Engineer: What surface does the binder cover on this target, a beta-lactamase from Arcobacteraceae?

The target sequence is MKKIVLFFILVKSLYAENFNDVTKALEKDDYKNAYTILKSLENKQDKNVLFELARLYDYGCWVRQNISEAVKYYKKAAALGHVEAKYNLGIIYYLGEDNLKNSDGKITACNKYMDEKDDIKPSLAVLQADDKEALNWFLKANKEGHSEAKNSINLICDSKPEICKQK

The starting minibinder, 82 residues long, is MSEKEKTEKELLITQLLLIYLQNQFEYFVEVNTKVLEWKTENYPPDEVAGDYQYFFNEVEKFEREIEKKKEKIKDLKEELKK

Predicted structure:
């Protein structure tokens, strides 16, 4: 128990002002309303809002997991300078949607919060793994000081040195 | 693809899946901590005990899956040394 408690702490969430209505909805277990409020903020050109929307779709919180939507929002956040979004794009492009989809549902991040009525038709195009695209995103994150990007670059280049050669 | 190349690919995939799983876990904790803090301040303890039980049961599941990935990485690295 001590370990989990030590990690919780406090967060004066950096989203306090922009997410006040989202926080109120979460406090009342109104997860669909929380998603709706967050979605209404997507046009504010706020890289952190776009990053949170990407994480919702990436991990399947309040909405069913949708890697295509996650990539859409991560790319928007990355274009505004969000460094973690660049790193997460690297992860997604390396693994591909098939490696990221479908746990047996029992351990997805927010199962309790998902709307089972979400019957959005699936994308016809599954995001395929792409090692060069992944490397490109990791390089962008590394250039901006992401603490894990260099390790991910090294892992790829040790395995596939041909895509990492610079001539 | 040689057996060595297959093992190297599986190792890289597993290492990146571990990072992805750790990010999911961190996000799960972030979201549920906010909910639990509000409920604890607004409801009697017996009405929120189930939420704490759910939270810690899920934490245990995440921790077990993370450990499984770490063990798989260890085994794959040992295989590459042979």
């Amino acid at each position: 128990m001590k370990k989990i408690v030590l990690f919780f702490i406090l967060v004066k969430s950096l989203y306090a002002e922009n997410f006040n209505d989202v926080t109120k909805a979460l406090e009342k277990d109104d997860y669909k309303n929380a998603y709706t409020i967050l979605k209404s903020l997507e046009n504010k050109q706020d890289k952190n809002v776009l990053f949170e929307l990407a994480r919702l779709y990436d991990y399947g919180c309040w909405v069913r997991q949708n890697i295509s939507e996650a990539v859409k929002y991560y790319k928007k956040a990355a274009a505004l300078g969000h460094v973690e979004a660049k790193y997460n794009l690297g992860i997604i492009y390396y693994l591909g949607e098939d490696n990221l989809k479908n746990s047996d549902g029992k351990i997805t991040a927010c199962n309790k919060y998902m709307d089972e009525k979400d019957d959005i038709k699936p994308s016809l195009a599954v995001l395929q793994a792409d090692d060069k695209e992944a490397l490109n995103w990791f390089l962008k994150a590394n250039k901006e000081g992401h603490s894990e990007a260099k390790n991910s670059i090294n892992l790829i280049c040790d395995s596939k040195p041909e895509i990492c050669k610079q001539k | 693809m040689s057996e060595k190349e297959k093992t190297e690919k599986e190792l890289l995939i597993t290492q990146l899946l571990l990072i992805y799983l750790q990010n999911q876990f961190e996000y799960f904790v972030e979201v549920n901590t906010k909910v639990l803090e509000w409920k604890t301040e607004n409801y009697p303890p017996d009405e929120v005990a189930g939420d704490y039980q759910y939270f810690f049961n899920e934490v245990e599941k995440f921790e077990r899956e993370i450990e499984k990935k770490k063990e798989k990485i260890k085994d794959l690295k040992e295989e590459l040394k042979k």

Analyst: It covers several helices and neighboring loops. The binder's first helix runs from a hydrophobic patch around target Tyr94, Leu95 and Leu155, past Asp58 and Tyr59, to the acidic Glu27 and Asp29. Its second helix meets the target loop bearing Ile107 and Lys112. All structures and binding outcomes here are in silico predictions, not measurements.

Engineer: With the starting design as the parent, what does K34R do?

Analyst: The score is essentially unchanged. Binder Lys34, in the first helix, has no lasting contact with the target. Arginine keeps the positive charge and, in a shifted pose, only grazes target Ser13, Leu14 and Thr23. The parent stays.

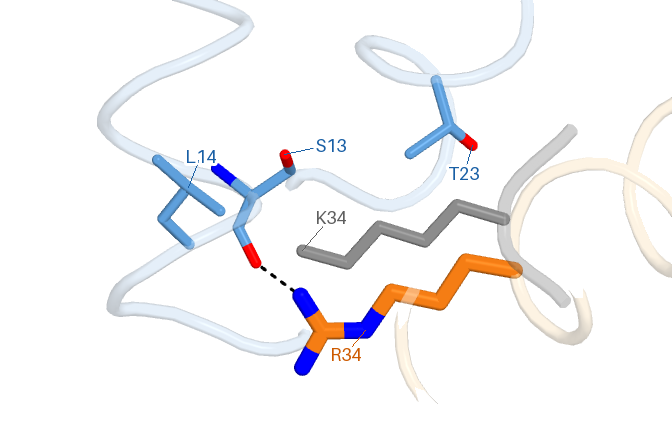
K34R near target Ser13, Leu14 and Thr23, with the old side chain gray, the new one orange and target residues blue. These views use one predicted model apiece and draw its polar contacts as dashes; some don't hold up in repeat predictions, and the text doesn't count them.

Engineer: What about Y27N+E65P?

Analyst: That is a large predicted loss. In the parent, binder Tyr27 lies against target Arg55, Tyr59, Cys61 and Cys110, while Glu65 in the second helix touches target Ile107. The mutant cannot be placed reliably. Asparagine gives up a broad ring and proline tends to break a helix, so either could be responsible.

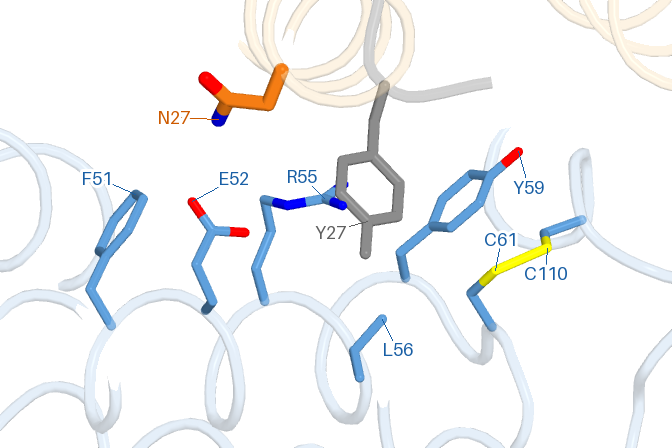
Y27N with target residues including Arg55, Tyr59, Cys61 and Cys110.

Engineer: How does Q15L+L16K compare?

Analyst: It is inferior by the score. Binder Gln15 rests on target Leu155, a contact Leu15 does not hold. Like Leu16, Lys16 touches target Tyr94 and Leu95, and it adds Leu155 and a hydrogen bond to Ser152. But the pose shifts, and binder Leu12 loses target Tyr94 and Ile156. A charge in this hydrophobic patch may be costly, though the two replacements cannot be separated.

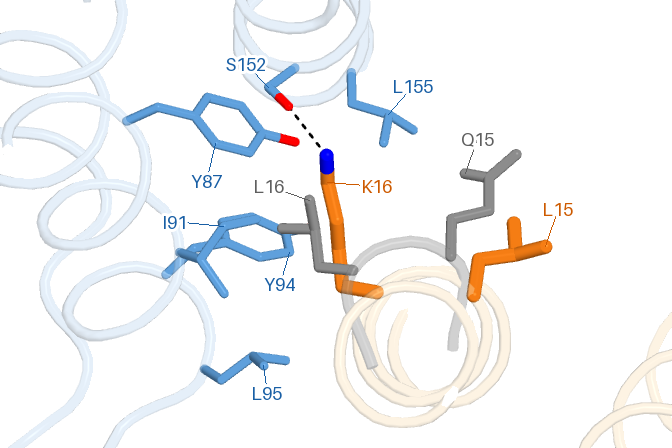
Q15L+L16K with target residues including Tyr94, Leu95, Ser152 and Leu155.

Engineer: And Y20L?

Analyst: The predicted effect is strongly negative. Binder Tyr20, midway along the first helix, hydrogen-bonds to both the side chain and backbone of target Asp58 and nestles against Tyr59, Ile91 and Leu100. With leucine, no reliable pose emerges. It is shorter and its side chain cannot hydrogen-bond, which suggests that hydrophobicity alone is not enough here.

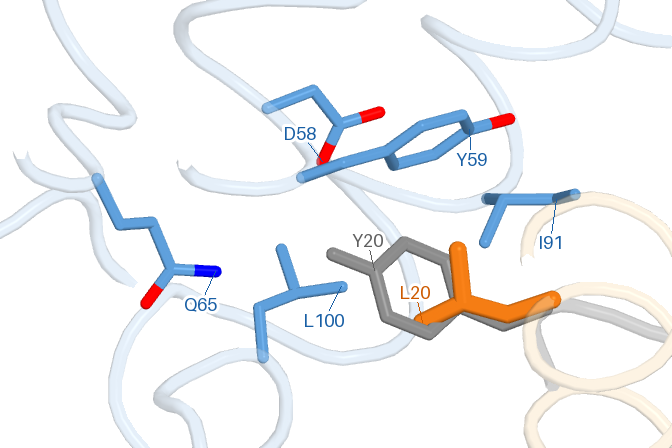
Y20L with target Asp58, Tyr59, Gln65, Ile91 and Leu100.

Engineer: What happens with F56Y+F62V in the second helix?

Analyst: The mutant scores about level with the parent. Binder position 56 makes no consistent target contact with either ring. Val62 still touches target Ile107, as Phe62 does, although the pose moves. That contact apparently does not need an aromatic side chain.

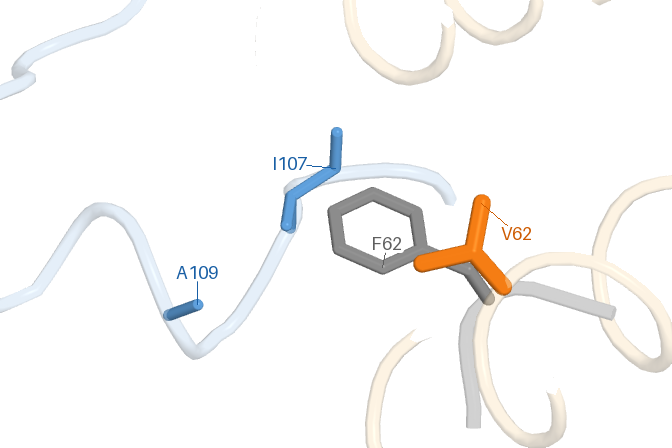
F62V beside target Ile107 and Ala109.

Engineer: What is predicted for Y54A?

Analyst: No real change. Binder Tyr54, also in the second helix, leans on target Lys112. Alanine gives up that contact and the pose shifts, so the ring seems to contribute little.

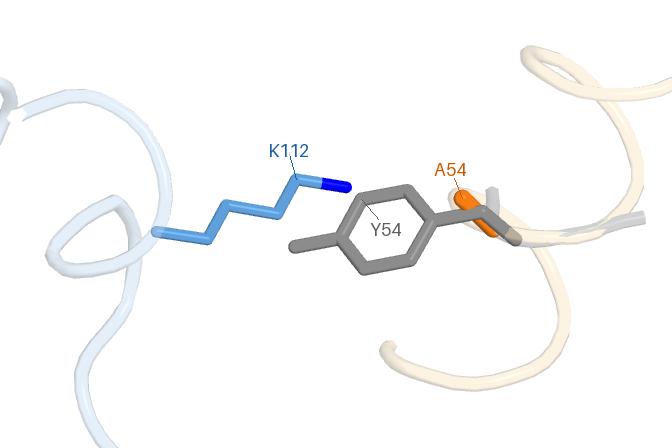
Y54A beside target Lys112.

Engineer: And F56L on its own?

Analyst: Its predicted effect is neutral. The pose shifts, but neither phenylalanine nor leucine at binder position 56 engages the target steadily, which fits the tolerance for tyrosine there. The starting design remains the parent.

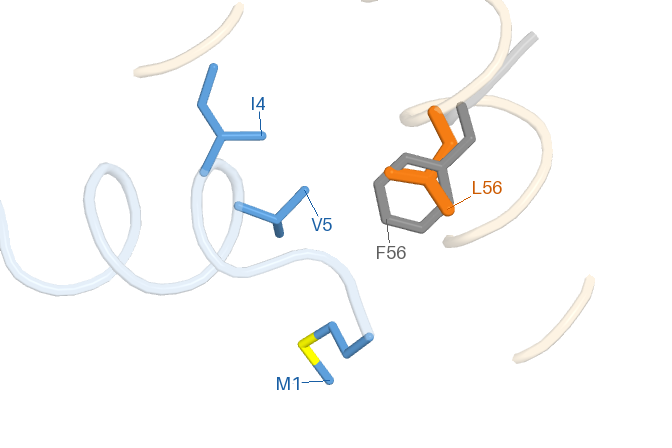
F56L with target Met1, Ile4 and Val5.

Engineer: How does Q22K+W38Y fare?

Analyst: It roughly ties with the parent. Binder position 22 stays clear of the target as glutamine or lysine. Trp38, late in the first helix, rests against target Glu27, and Tyr38 keeps that contact and adds a hydrogen bond in a shifted pose. An exposed hydrogen bond competes with water, which may be why no advantage appears.

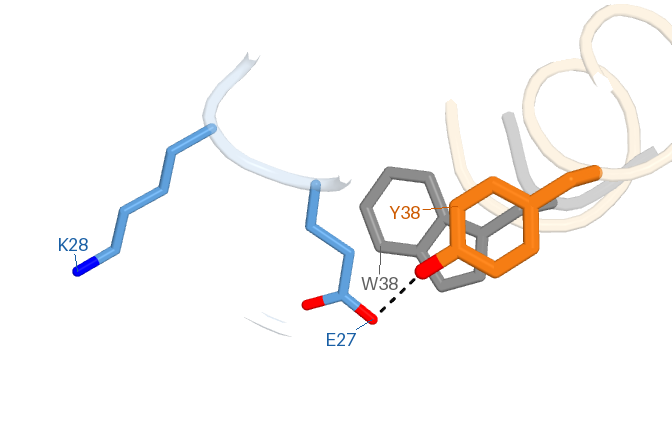
W38Y beside target Glu27 and Lys28.

Engineer: What does Y20E do?

Analyst: It gives a predicted loss. Glutamate puts a negative charge close to target Asp58, where binder Tyr20 forms hydrogen bonds. The pose moves, and of the old hydrophobic contacts only target Leu100 remains. Repulsion and lost packing probably both matter, though the contacts do not explain why leucine fares worse still.

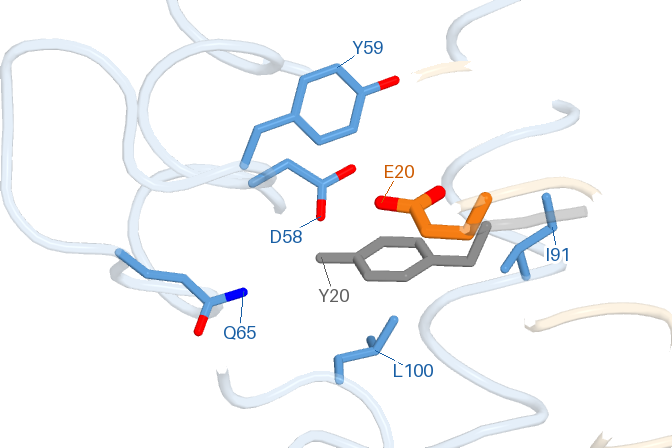
Y20E with target Asp58, Tyr59, Gln65, Ile91 and Leu100.

Engineer: And Y20R?

Analyst: By the score, it is on a par with the parent. Binder Arg20 keeps the hydrogen bond to the backbone of target Asp58, forms a salt bridge with its side chain, and lies along Tyr59 and Leu100, though not Ile91. As the pose shifts, binder Tyr54 trades target Lys112 for Asn111 and a hydrogen bond to Thr108. Position 20 seems to need a long side chain that both packs and donates hydrogen bonds. With no gain, the parent keeps tyrosine.

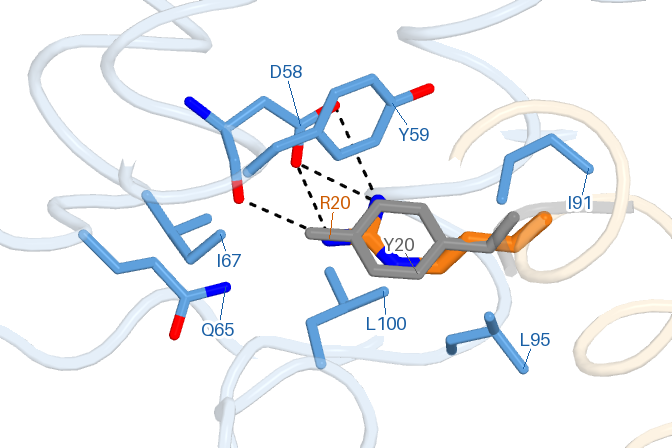
Y20R with target residues including Asp58, Tyr59, Ile91 and Leu100.

Engineer: What comes of Y43A?

Analyst: A predicted gain. Binder position 43 lies in the loop between the helices, and neither tyrosine nor alanine holds a target contact there. The pose shifts, but the contacts do not explain the improvement. This mutant becomes the parent.

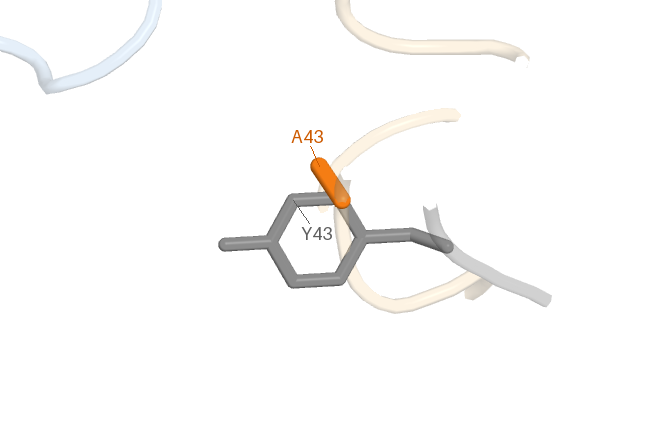
Y43A, with no target residue close enough to be drawn.

Engineer: On that parent, what does E26A do?

Analyst: The score hardly moves. Binder Glu26, in the first helix, only brushes target Lys2, and alanine loses even that. These opposite charges are probably too loosely paired to matter, and Glu26 stays.

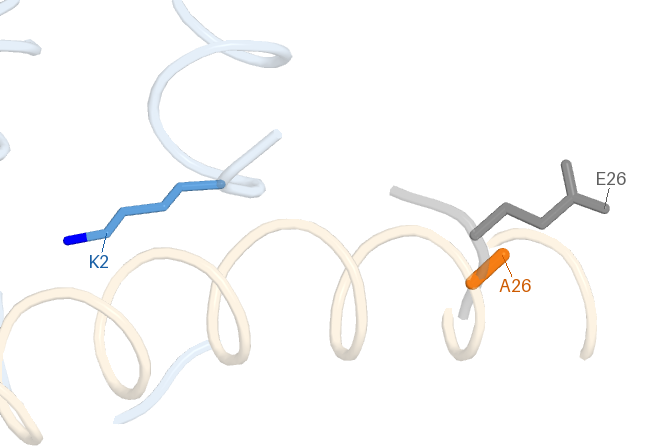
E26A near target Lys2.

Engineer: What about L16F+E37K?

Analyst: This mutant is superior by the score. Binder Leu16 touches target Tyr94 and Leu95, and Phe16 keeps both while reaching Phe138, Ser152, Leu155 and Ile156. Binder Val31 also gains a contact with target Tyr31. Position 37 has no stable target contact with either charge. A larger ring filling the hydrophobic patch is the likelier explanation, but neither replacement is tested alone. Both join Y43A in the new parent.

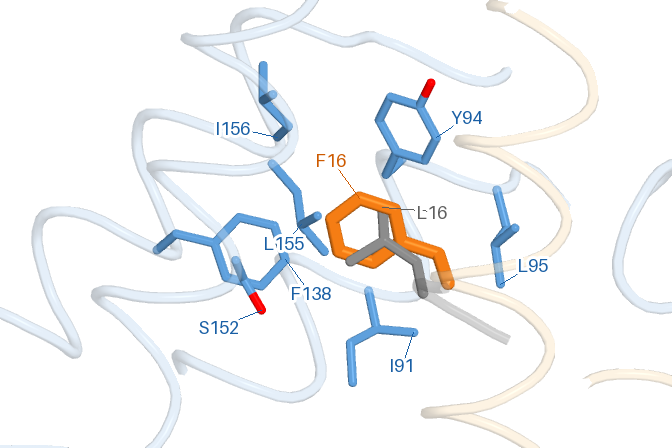
L16F with target residues including Tyr94, Leu95, Phe138, Leu155 and Ile156.

Engineer: How does K34R behave in this background?

Analyst: Its predicted effect is again negligible. Binder Lys34 now lies against target Glu27, and arginine does the same. One long, positive side chain seems as good as the other, so lysine stays.

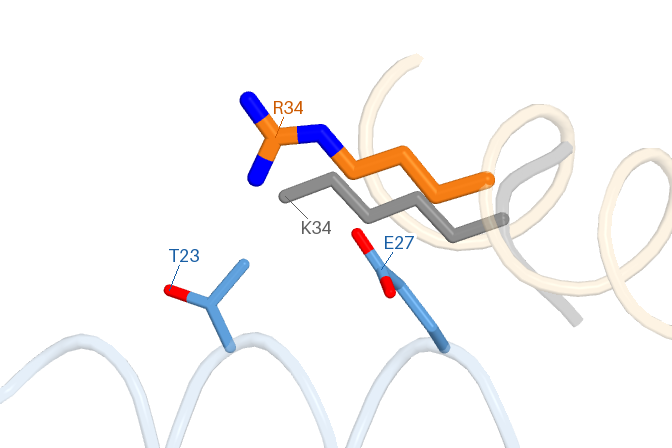
K34R beside target Thr23 and Glu27.

Engineer: And Y20T+V35L?

Analyst: It is far inferior by the score. In this parent, binder Tyr20 hydrogen-bonds to target Gln65 as well as Asp58, and binder Val35 sits against target Asp29 and Tyr31. The mutant adopts a different pose, where Thr20 touches target Leu56 and Cys61 and hydrogen-bonds to Trp62, while Leu35 has no lasting partner. Threonine is probably too short to replace tyrosine, consistent with the other variants at position 20, but V35L may share the blame.

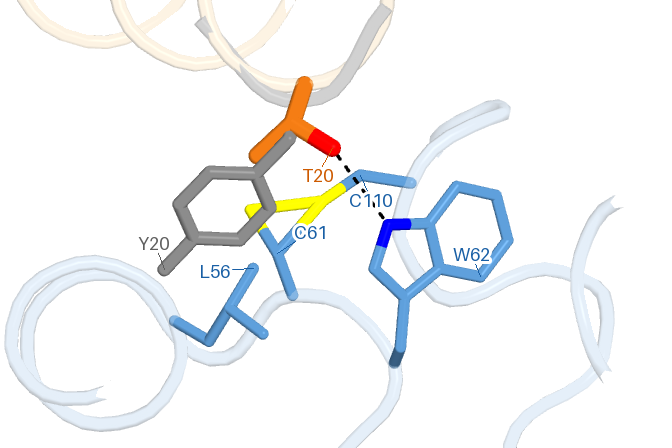
Y20T, with the old binder laid onto the new pose, beside target Leu56, Cys61, Trp62 and Cys110.

Engineer: Which design is best overall?

Analyst: The one carrying L16F+E37K+Y43A. It is far superior to the start by the score, and its interface is predicted with confidence.

Its sequence is MSEKEKTEKELLITQFLLIYLQNQFEYFVEVNTKVLKWKTENAPPDEVAGDYQYFFNEVEKFEREIEKKKEKIKDLKEELKK

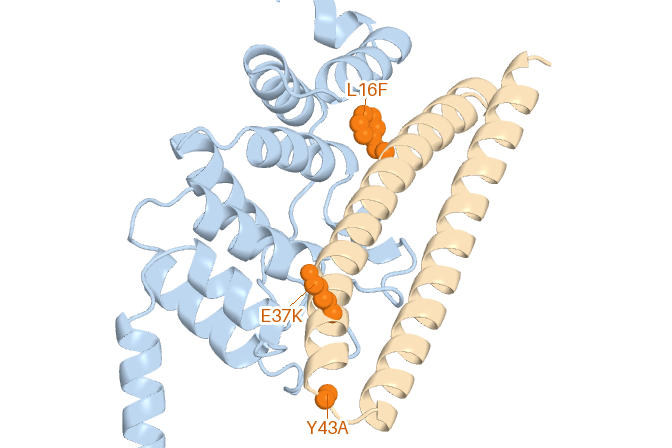
The whole final complex, with the target pale blue, the binder pale orange and side chains that differ from the start as orange spheres.

Engineer: So what does this target want from a binder?

Analyst: The predictions favor an interface carried mainly by the first helix. Binder position 20 needs a long hydrogen-bond donor facing target Asp58, with tyrosine and arginine about equal. At position 16, they favor a large hydrophobic side chain, supported by Leu12, against the patch around target Tyr94, Leu95 and Leu155. They also favor keeping binder Tyr27 against target Arg55 and Tyr59, although the evidence at both 16 and 27 comes from paired replacements.

Binder Glu30, Lys39 and Asp51 form modelled salt bridges with target Arg55, Asp29 and Lys112, respectively, but their worth is untested. Binder positions 22, 26, 34, 38, 54, 56 and 62 tolerate the replacements tried, and alanine is favored over tyrosine at loop position 43. The predictions argue against a short or acidic side chain at binder position 20 and, less certainly, against a charge at 16, a small side chain at 27 or proline within the second helix.